# Nanobody substitutions against a VOC domain-containing protein

A threonine in one loop of the target, a VOC domain-containing protein, lay within reach of all three CDRs of the starting nanobody. Every structure and outcome here was computed, so statements about binding are a model's predictions and not measurements.

Target sequence: MTIRPFHVAFPVINLEETRYFYETILGCTVGRTSEHWIDFNLFGHQITAHLCSKNSHEVSVNLVDGKKVPVQHWGVILEMKEWQVLAEKLKASQITFVIEPYLRFKGEVGEQATMFFLDPSGNALEFKAFRDDQSIFAK

Starting nanobody: EVQLVESGGGLVQTGGSLRLSCTASGSISNINKMGWYRQVPGTQYELVAGIFSYGFITYEDSVKGRFTISRDNAKNTLYLQMNSLKPEDTGMYYCAGKDLAALRWSWGQGTQVTVSS

Computed backbone of the complex, before any changes:
Amino acid sequence: MTIRPFHVAFPVINLEETRYFYETILGCTVGRTSEHWIDFNLFGHQITAHLCSKNSHEVSVNLVDGKKVPVQHWGVILEMKEWQVLAEKLKASQITFVIEPYLRFKGEVGEQATMFFLDPSGNALEFKAFRDDQSIFAK
Amino acid sequence: EVQLVESGGGLVQTGGSLRLSCTASGSISNINKMGWYRQVPGTQYELVAGIFSYGFITYEDSVKGRFTISRDNAKNTLYLQMNSLKPEDTGMYYCAGKDLAALRWSWGQGTQVTVSS
């Protein structure tokens, strides 16, 4: 059974800043646009930035490896090679990470790469990859 | 928590120049967006210029071509070079940045810029 694309909509405060980040920095292609929203293709998933006149979302946080991260975040589980390419691109672009690219549970069954950062409007993104994809839903 | 301190404000004649500085108490490597904001009394803050860690820069339309924002991570300092100043540029200028460690905005206390005729 083929998995269908996921869809996420999120609030942003500036469409020009948002387009630069998602298209140029993150590598999304741009879909439909309007003066109030932009569709992006994020690794085959549709994400939609909606312009808000003010950014009013409140942020709940958790501790992840001793760092505060927003509870609300989204992203894609990539193949390890694709994750590594993205991580190198983001480091070279000098984005500021909340959690810099690293391996969690190194040497264990659930070994995974992760990185965590914010978009220009403060929306949180996390990209992960597993050494073994069978671990994605492991108990 | 990062603390931000502005300096470089003052009185200057129309057509003159000022350079504002904003020094952080710690590394600005955890601050993904920094900017200069100004306020006319009784109004909301307006963004004058913003800069992201990845180099994207935004200017308010009325200052384009006259103001230049820059960021020196080694000195933990944000700059605003203000040229061709006009009386309309008079106001209190604030440095602000999104502190990723605290997940909130940090603001300086402001520096006054006054442009005389």

Numbering runs sequentially along each chain, without an antibody scheme. In the starting complex, the nanobody's CDR2 placed Tyr54 against target Tyr20, Phe21, Ile25 and Ile95, flanked by Phe52 and Phe56 near target Glu17. Its Ser53 hydrogen-bonded to the target loop carrying that threonine, Thr96. In CDR1, Lys33 formed a salt bridge with target Glu17, while Leu100 and Leu103 of CDR3 reached the target's strands.

Each mutant was built on and compared with the template, meaning the best design up to that point. All substitutions are in the nanobody.

## Tyr54Met/Leu100Met

With Tyr54Met/Leu100Met, the model judged binding far less likely. Tyr54 had rested on the target's hydrophobic patch around Tyr20 and Phe21, and Leu100 on target Thr96 and Leu118. The mutant could not be placed reliably, leaving no new contacts to interpret. Methionine is greasy but flexible, and may have lacked the shape needed at either position.

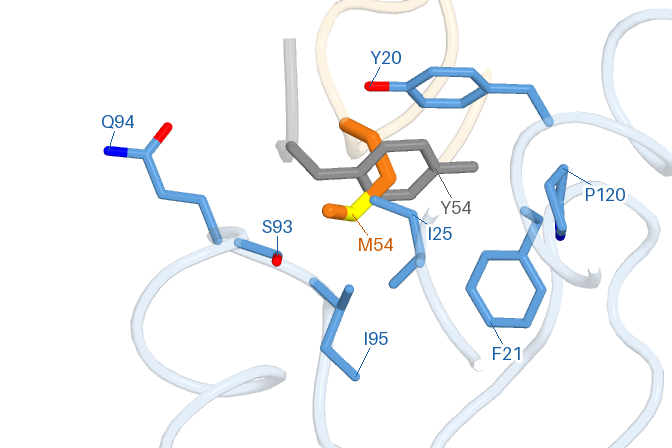
Tyr54Met near target Tyr20, Phe21, Ile25 and Ile95, with the old side chain in gray, the new one in orange and target residues in blue. Here and below, any dashes link polar atoms that lie close in one sampled model; the text goes by what most predictions agree on, which may be fewer bonds.

## Asn30Asp/Ile31Leu

The CDR1 mutant Asn30Asp/Ile31Leu was less likely to bind, by the model. Both original residues had grazed target Thr96, and neither replacement held a lasting contact. The nanobody shifted, and although its Asn32 gained a hydrogen bond to Thr96, Ser53 and Leu100 lost their hold on that residue. This disturbance probably explained the decline.

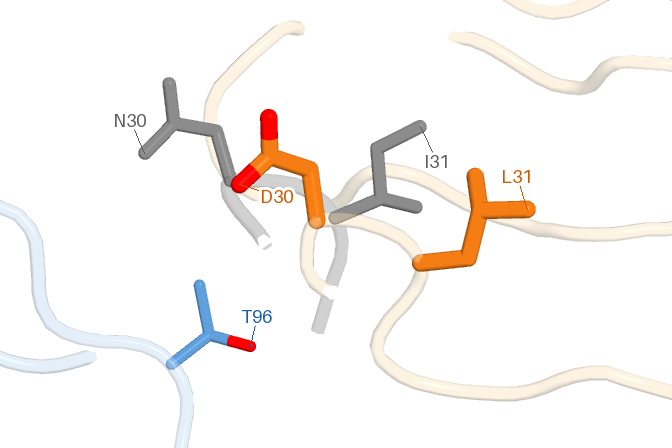
Asn30Asp/Ile31Leu beside target Thr96.

## Ala102Ile/Trp105Tyr

Ala102Ile/Trp105Tyr raised the predicted likelihood of binding and became the template. Neither CDR3 position touched the target consistently, before or after. Elsewhere, nanobody Lys33 lost its salt bridge to target Glu17, and nanobody Arg104 came near the like-charged target Lys68. These contacts did not explain the gain, which may have come indirectly from the loop's conformation.

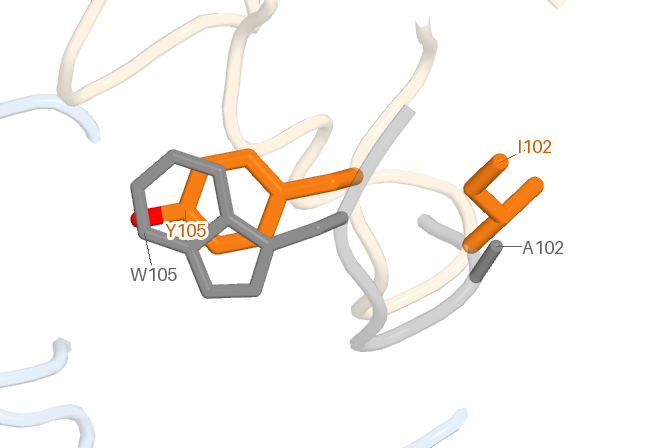
Ala102Ile/Trp105Tyr, with no target residue near enough to be drawn.

## Ile31Thr/Tyr54Ala

Binding became much less likely in the model with Ile31Thr/Tyr54Ala, and no dependable binding mode emerged. Ile31 had only brushed target Thr96, whereas Tyr54 had covered the hydrophobic patch. A methyl group cannot span the surface that a ring does, making Tyr54Ala the likelier cause, though it was not tested alone.

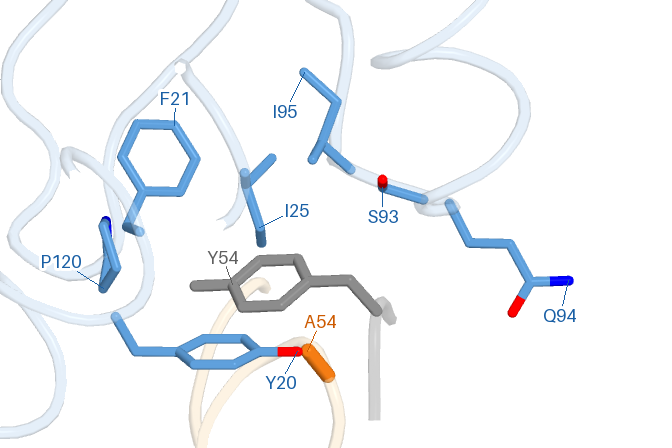
Tyr54Ala facing target Tyr20, Phe21, Ile25 and Ile95.

## Leu100Val

Leu100Val made the nanobody more likely to bind, by the model, and was carried forward in the template. Valine sat against target Thr96, Val98 and Leu118, just as leucine had in the preceding template. Meanwhile, the backbone of nanobody Ile31 gained a hydrogen bond to Thr96, and nanobody Arg104 was no longer close to target Lys68. The shorter, branched side chain may have let the loops settle better while preserving the hydrophobic contact.

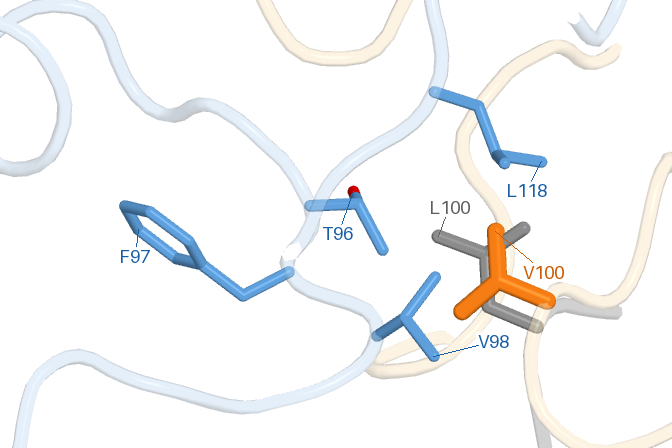
Leu100Val among target Thr96, Phe97, Val98 and Leu118.

## Tyr54Met

On its own, Tyr54Met left the nanobody far less likely to bind in the prediction. The ring's contacts with target Tyr20, Phe21, Ile25 and Ile95 gave way to a complex too uncertain to read. This isolated position 54 and suggested that hydrophobicity was not enough there. The patch seemed to suit a broad, rigid ring.

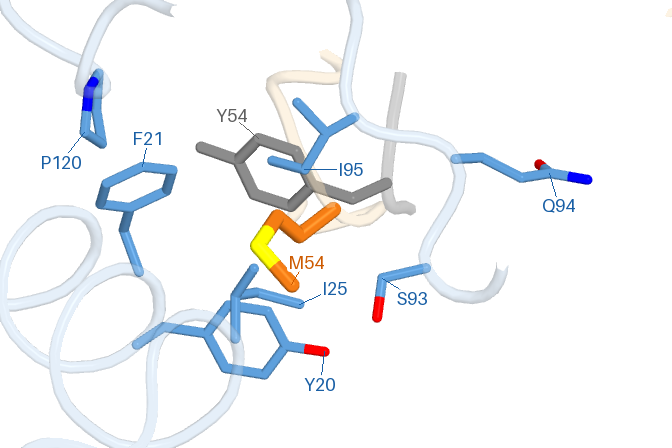
Tyr54Met laid onto the earlier design's pose, near target Tyr20, Phe21, Ile25 and Ile95.

## Ile31Ser/Phe56Val

The model rated Ile31Ser/Phe56Val much less likely to bind. Position 31 lost its backbone hydrogen bond to target Thr96. Val56 still met target Glu16 and Glu17 but no longer reached Tyr20, as phenylalanine had. The nanobody moved, bringing its Lys33 and Phe52 against target Ile13 and breaking the bond from its Ser53 to the backbone of target Gln94. Either substitution could have loosened the original arrangement.

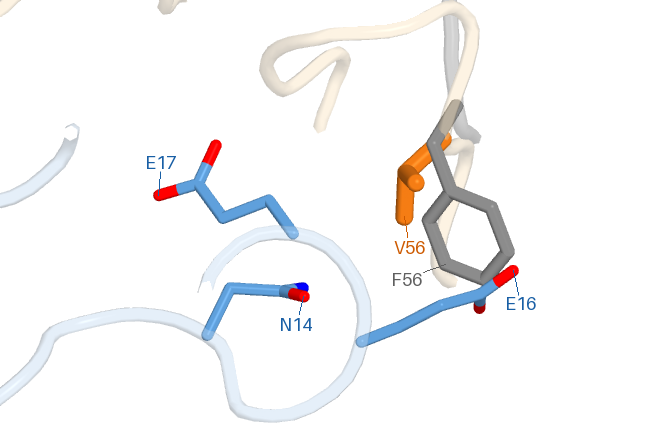
Phe56Val near target Asn14, Glu16 and Glu17, with the old binder laid onto the new pose.

## Asn32His/Phe56Tyr

Asn32His/Phe56Tyr was about as likely to bind as the template, by the model, and was not adopted. Asn32 had leaned on target Thr96, whereas histidine met target Leu118 and hydrogen-bonded to the backbone of Asp119. Nanobody Val100 lost its own contact with Leu118. Tyr56 stayed on target Glu17 and Tyr20 but left Glu16. Gains and losses may have balanced, with the ring at position 56 preserving most of its role.

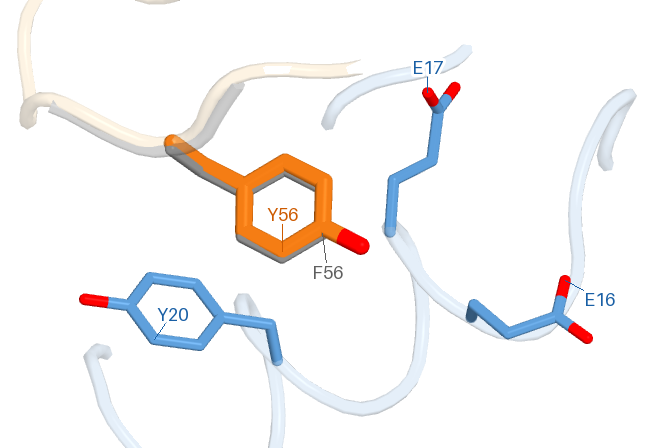
Phe56Tyr alongside target Glu16, Glu17 and Tyr20.

## Ser29Gly

Ser29Gly left the predicted chance of binding essentially unchanged, and the template kept its serine. Both residues made only glancing contact with target Thr96, so the hydroxyl at this CDR1 position appeared to contribute little.

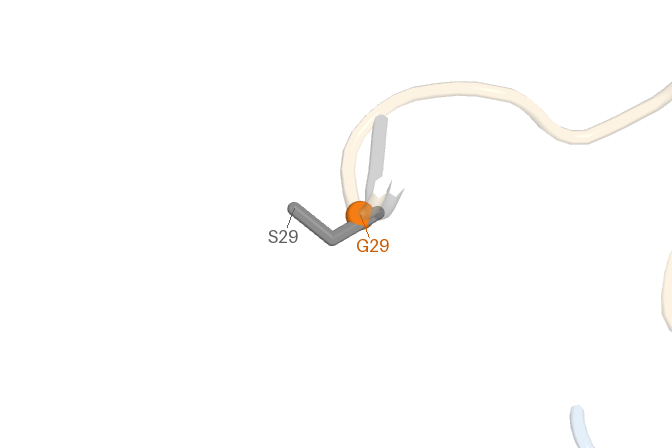
Ser29Gly, with no target residue close enough to appear.

## Ser53Asn

Ser53Asn lowered the modelled likelihood of binding. Serine had hydrogen-bonded to the backbone of target Gln94 and Thr96 as well as to the Thr96 side chain. Asparagine kept only the side-chain interaction. Its longer amide was probably a poor geometric match for a backbone that a short hydroxyl could approach closely.

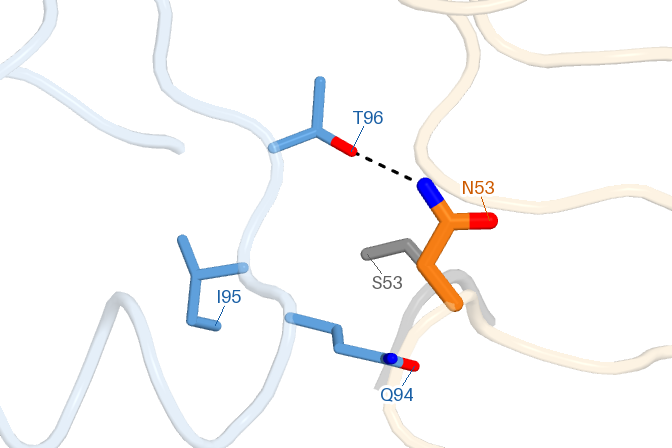
Ser53Asn next to target Gln94, Ile95 and Thr96.

## Tyr54Val/Ala101Glu

By the model, Tyr54Val/Ala101Glu was less likely to bind. Val54 touched target Ser93 and Ile95 but gave up Tyr20, Phe21 and Ile25. Glu101, like the alanine before it, only skirted target Lys68, now also grazing Lys67, and formed no salt bridge. Nanobody Ser29 and Asn32 found new hydrogen bonds, while Phe52 left target Glu17 and Ser53 lost its bond to target Gln94. The uncovered patch was a plausible cause, although the contacts did not show why this mutant fared less badly than the earlier replacements of Tyr54.

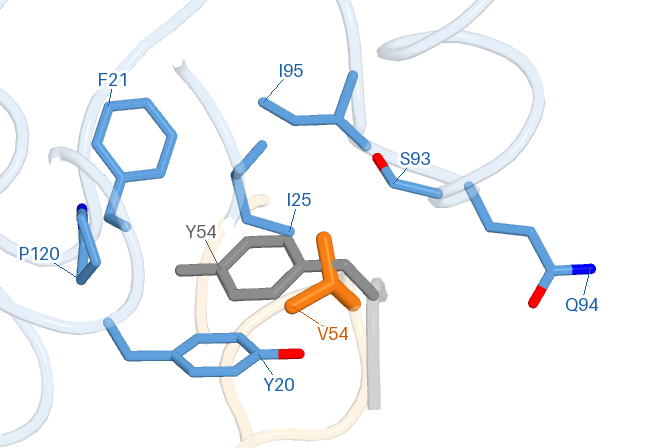
Tyr54Val with target Tyr20, Phe21, Ile25, Ser93 and Ile95.

## Asn32Lys/Lys98Arg

Predicted binding was far less likely for Asn32Lys/Lys98Arg. Lys32 stayed against target Thr96. Position 98 in CDR3 went from a slight touch on target Gly122 to a salt bridge with Glu17, which nanobody Lys33 also engaged. However, the pose changed, Ile31 and Ser53 lost hydrogen bonds to Thr96, and Tyr54 came off target Ile95. The new charge pairs apparently did not make up for the weakened grip on that loop.

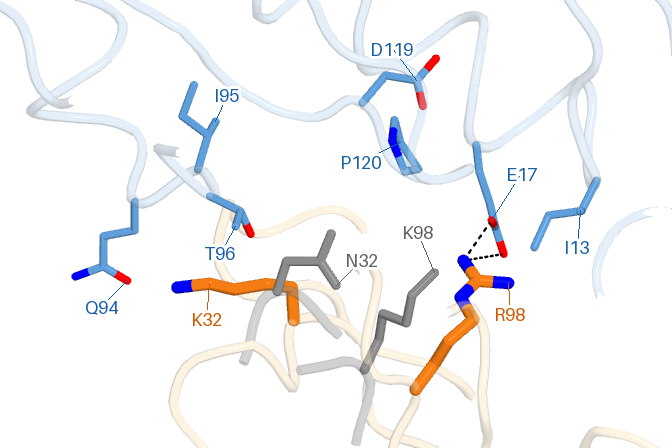
Asn32Lys/Lys98Arg with target residues including Ile13, Glu17, Thr96 and Pro120.

## Ser29Phe

With Ser29Phe, the nanobody was less likely to bind, by the model. Position 29 went from grazing target Thr96 to bonding with it through the backbone, but nanobody Ile31 and Asn32 lost their contacts there, and Val100 left target Val98. The salt bridge between nanobody Lys33 and target Glu17 returned. The ring found no surface to cover and may simply have rearranged CDR1.

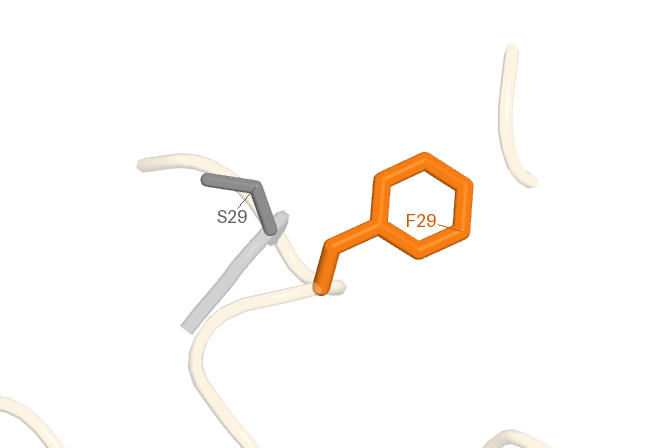
Ser29Phe, with no target residue within drawing distance.

## Ser29Phe/Phe56Leu

Ser29Phe/Phe56Leu sharply reduced the computed likelihood of binding. Phe29 again made a backbone hydrogen bond to target Thr96, while Leu56 kept target Glu17 and Tyr20 but lost Glu16. Nanobody Asn32 moved from Thr96 to the backbone of target Asp119, and Val100 lost target Leu118. The drop exceeded that of Ser29Phe alone, pointing to an added cost from Phe56Leu. Since Tyr56 had also lost Glu16 without evident harm, the missing ring was the likelier reason.

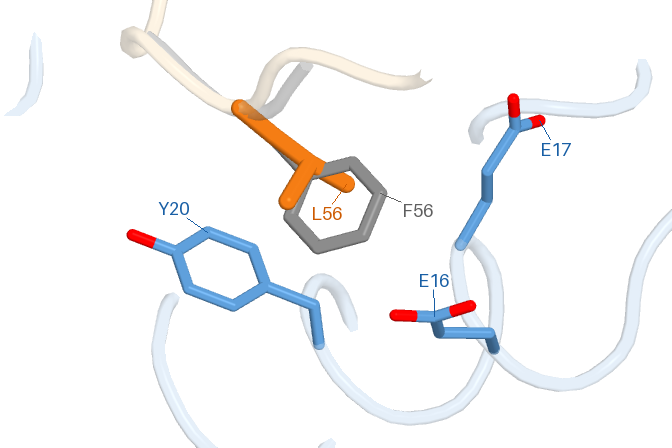
Phe56Leu beside target Glu16, Glu17 and Tyr20.

## Tyr54Lys/Leu103Tyr

The mutant Tyr54Lys/Leu103Tyr came out far less likely to bind, and the model could not settle on a placement. In the template, Tyr54 covered the hydrophobic patch and Leu103 lay on target Pro70 and Leu118. Putting a charge against that patch was probably costly enough by itself, so little could be concluded about Leu103Tyr.

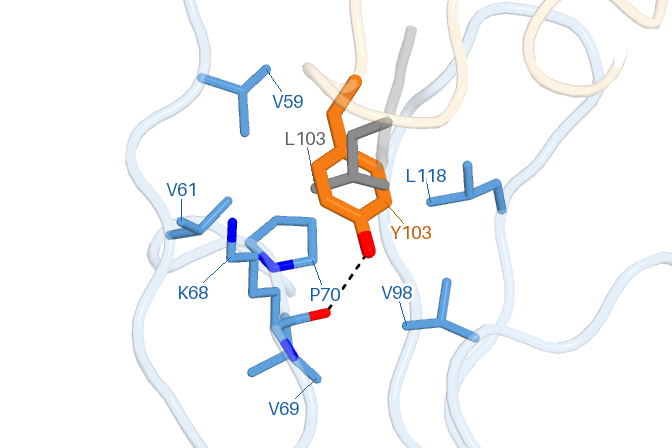
Leu103Tyr near target Val61, Lys68, Val69, Pro70 and Leu118.

## Ser53Gly

Ser53Gly made binding less likely in the model. Glycine lost serine's hydrogen bonds to target Gln94 and Thr96, and merely brushed Ser93 and Gln94. New polar contacts from nanobody Lys33 and Thr58 to target Glu17 did not compensate. Together with Ser53Asn, this suggested that both the hydroxyl and its short reach mattered.

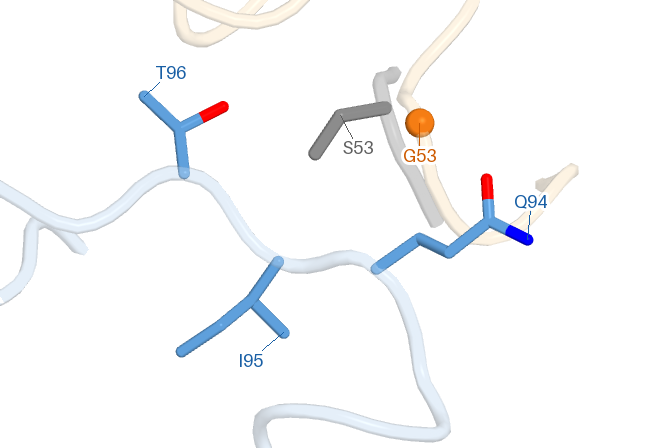
Ser53Gly by target Gln94, Ile95 and Thr96.

## Ile31Phe

The model found Ile31Phe neither more nor less likely to bind, and the template stood. The backbone hydrogen bond from position 31 to target Thr96 survived, and nanobody Ser29 added another. Nanobody Lys98 replaced Val100 against target Leu118, and Asn32 came off Thr96. Because position 31 bonded through its main chain, it could apparently accept a larger side chain.

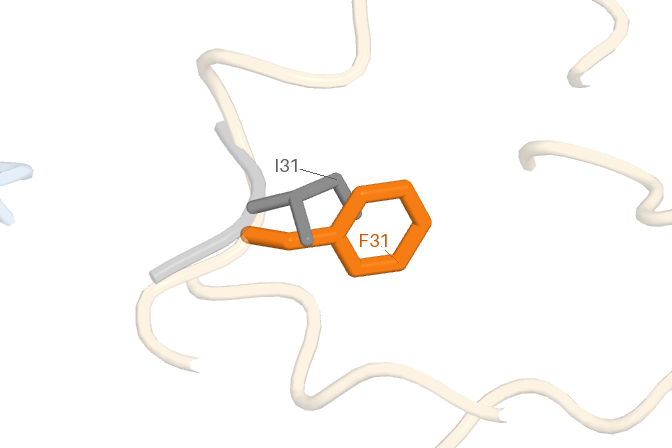
Ile31Phe, with no target residue near enough to be shown.

## Ser29Leu

Ser29Leu was less likely to bind than the template, by the model. As with phenylalanine, position 29 gained a backbone hydrogen bond to target Thr96 while nanobody Ile31 and Asn32 lost their contacts with it, and Lys33 paired with target Glu17. Given that glycine had been tolerated, bulk here seemed to push CDR1 into a less favorable arrangement.

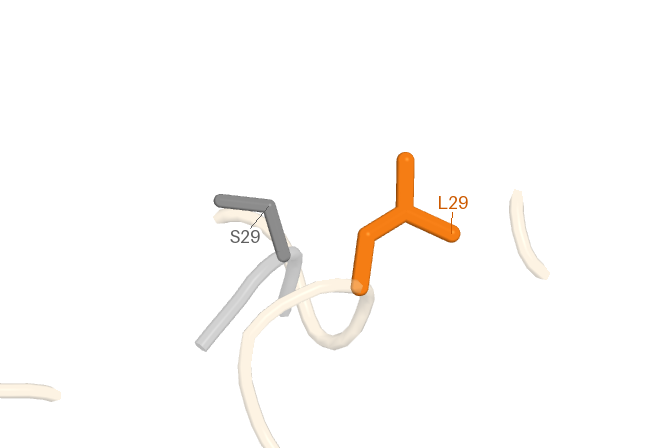
Ser29Leu, with no target residue close enough to be drawn.

## The resulting design

The best design overall carried Leu100Val/Ala102Ile/Trp105Tyr, all in CDR3. By the model, it was far more likely to bind than the starting nanobody, and its interface was predicted with confidence.

Final nanobody: EVQLVESGGGLVQTGGSLRLSCTASGSISNINKMGWYRQVPGTQYELVAGIFSYGFITYEDSVKGRFTISRDNAKNTLYLQMNSLKPEDTGMYYCAGKDVAILRYSWGQGTQVTVSS

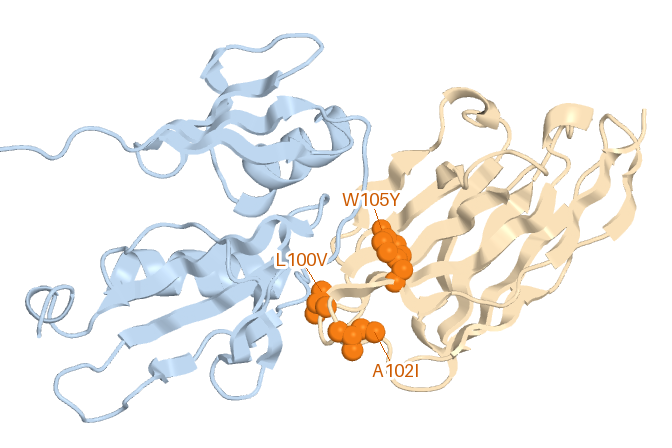
The whole final complex, with the target in pale blue, the nanobody in pale orange and the side chains that differ from the start as orange spheres.

## What this target wants from a binder

The predictions favored an aromatic ring at nanobody position 54, covering target Tyr20, Phe21, Ile25 and Ile95. Every mutant that replaced this tyrosine fared worse, though no other ring was tried. They also favored serine at 53, bonded to target Gln94 and Thr96, and, less conclusively, a ring at 56 over target Glu17 and Tyr20. Phe52, against target Glu17 and Pro120, was never varied.

In CDR3, the model preferred compact valine to leucine at 100, on target Thr96, Val98 and Leu118, with Leu103 remaining on target Pro70 and Leu118. Ile102 and Tyr105 helped as a pair, without steady target contact. In CDR1, it favored a small residue at 29 and an intact backbone hydrogen bond from position 31 to Thr96.

The predictions argued against aliphatic or charged residues at 54, bulk at 29, and changes that pulled the nanobody off the Thr96 loop. Salt bridges to target Glu17 were no sign of progress, since they repeatedly appeared in mutants predicted to be less likely to bind.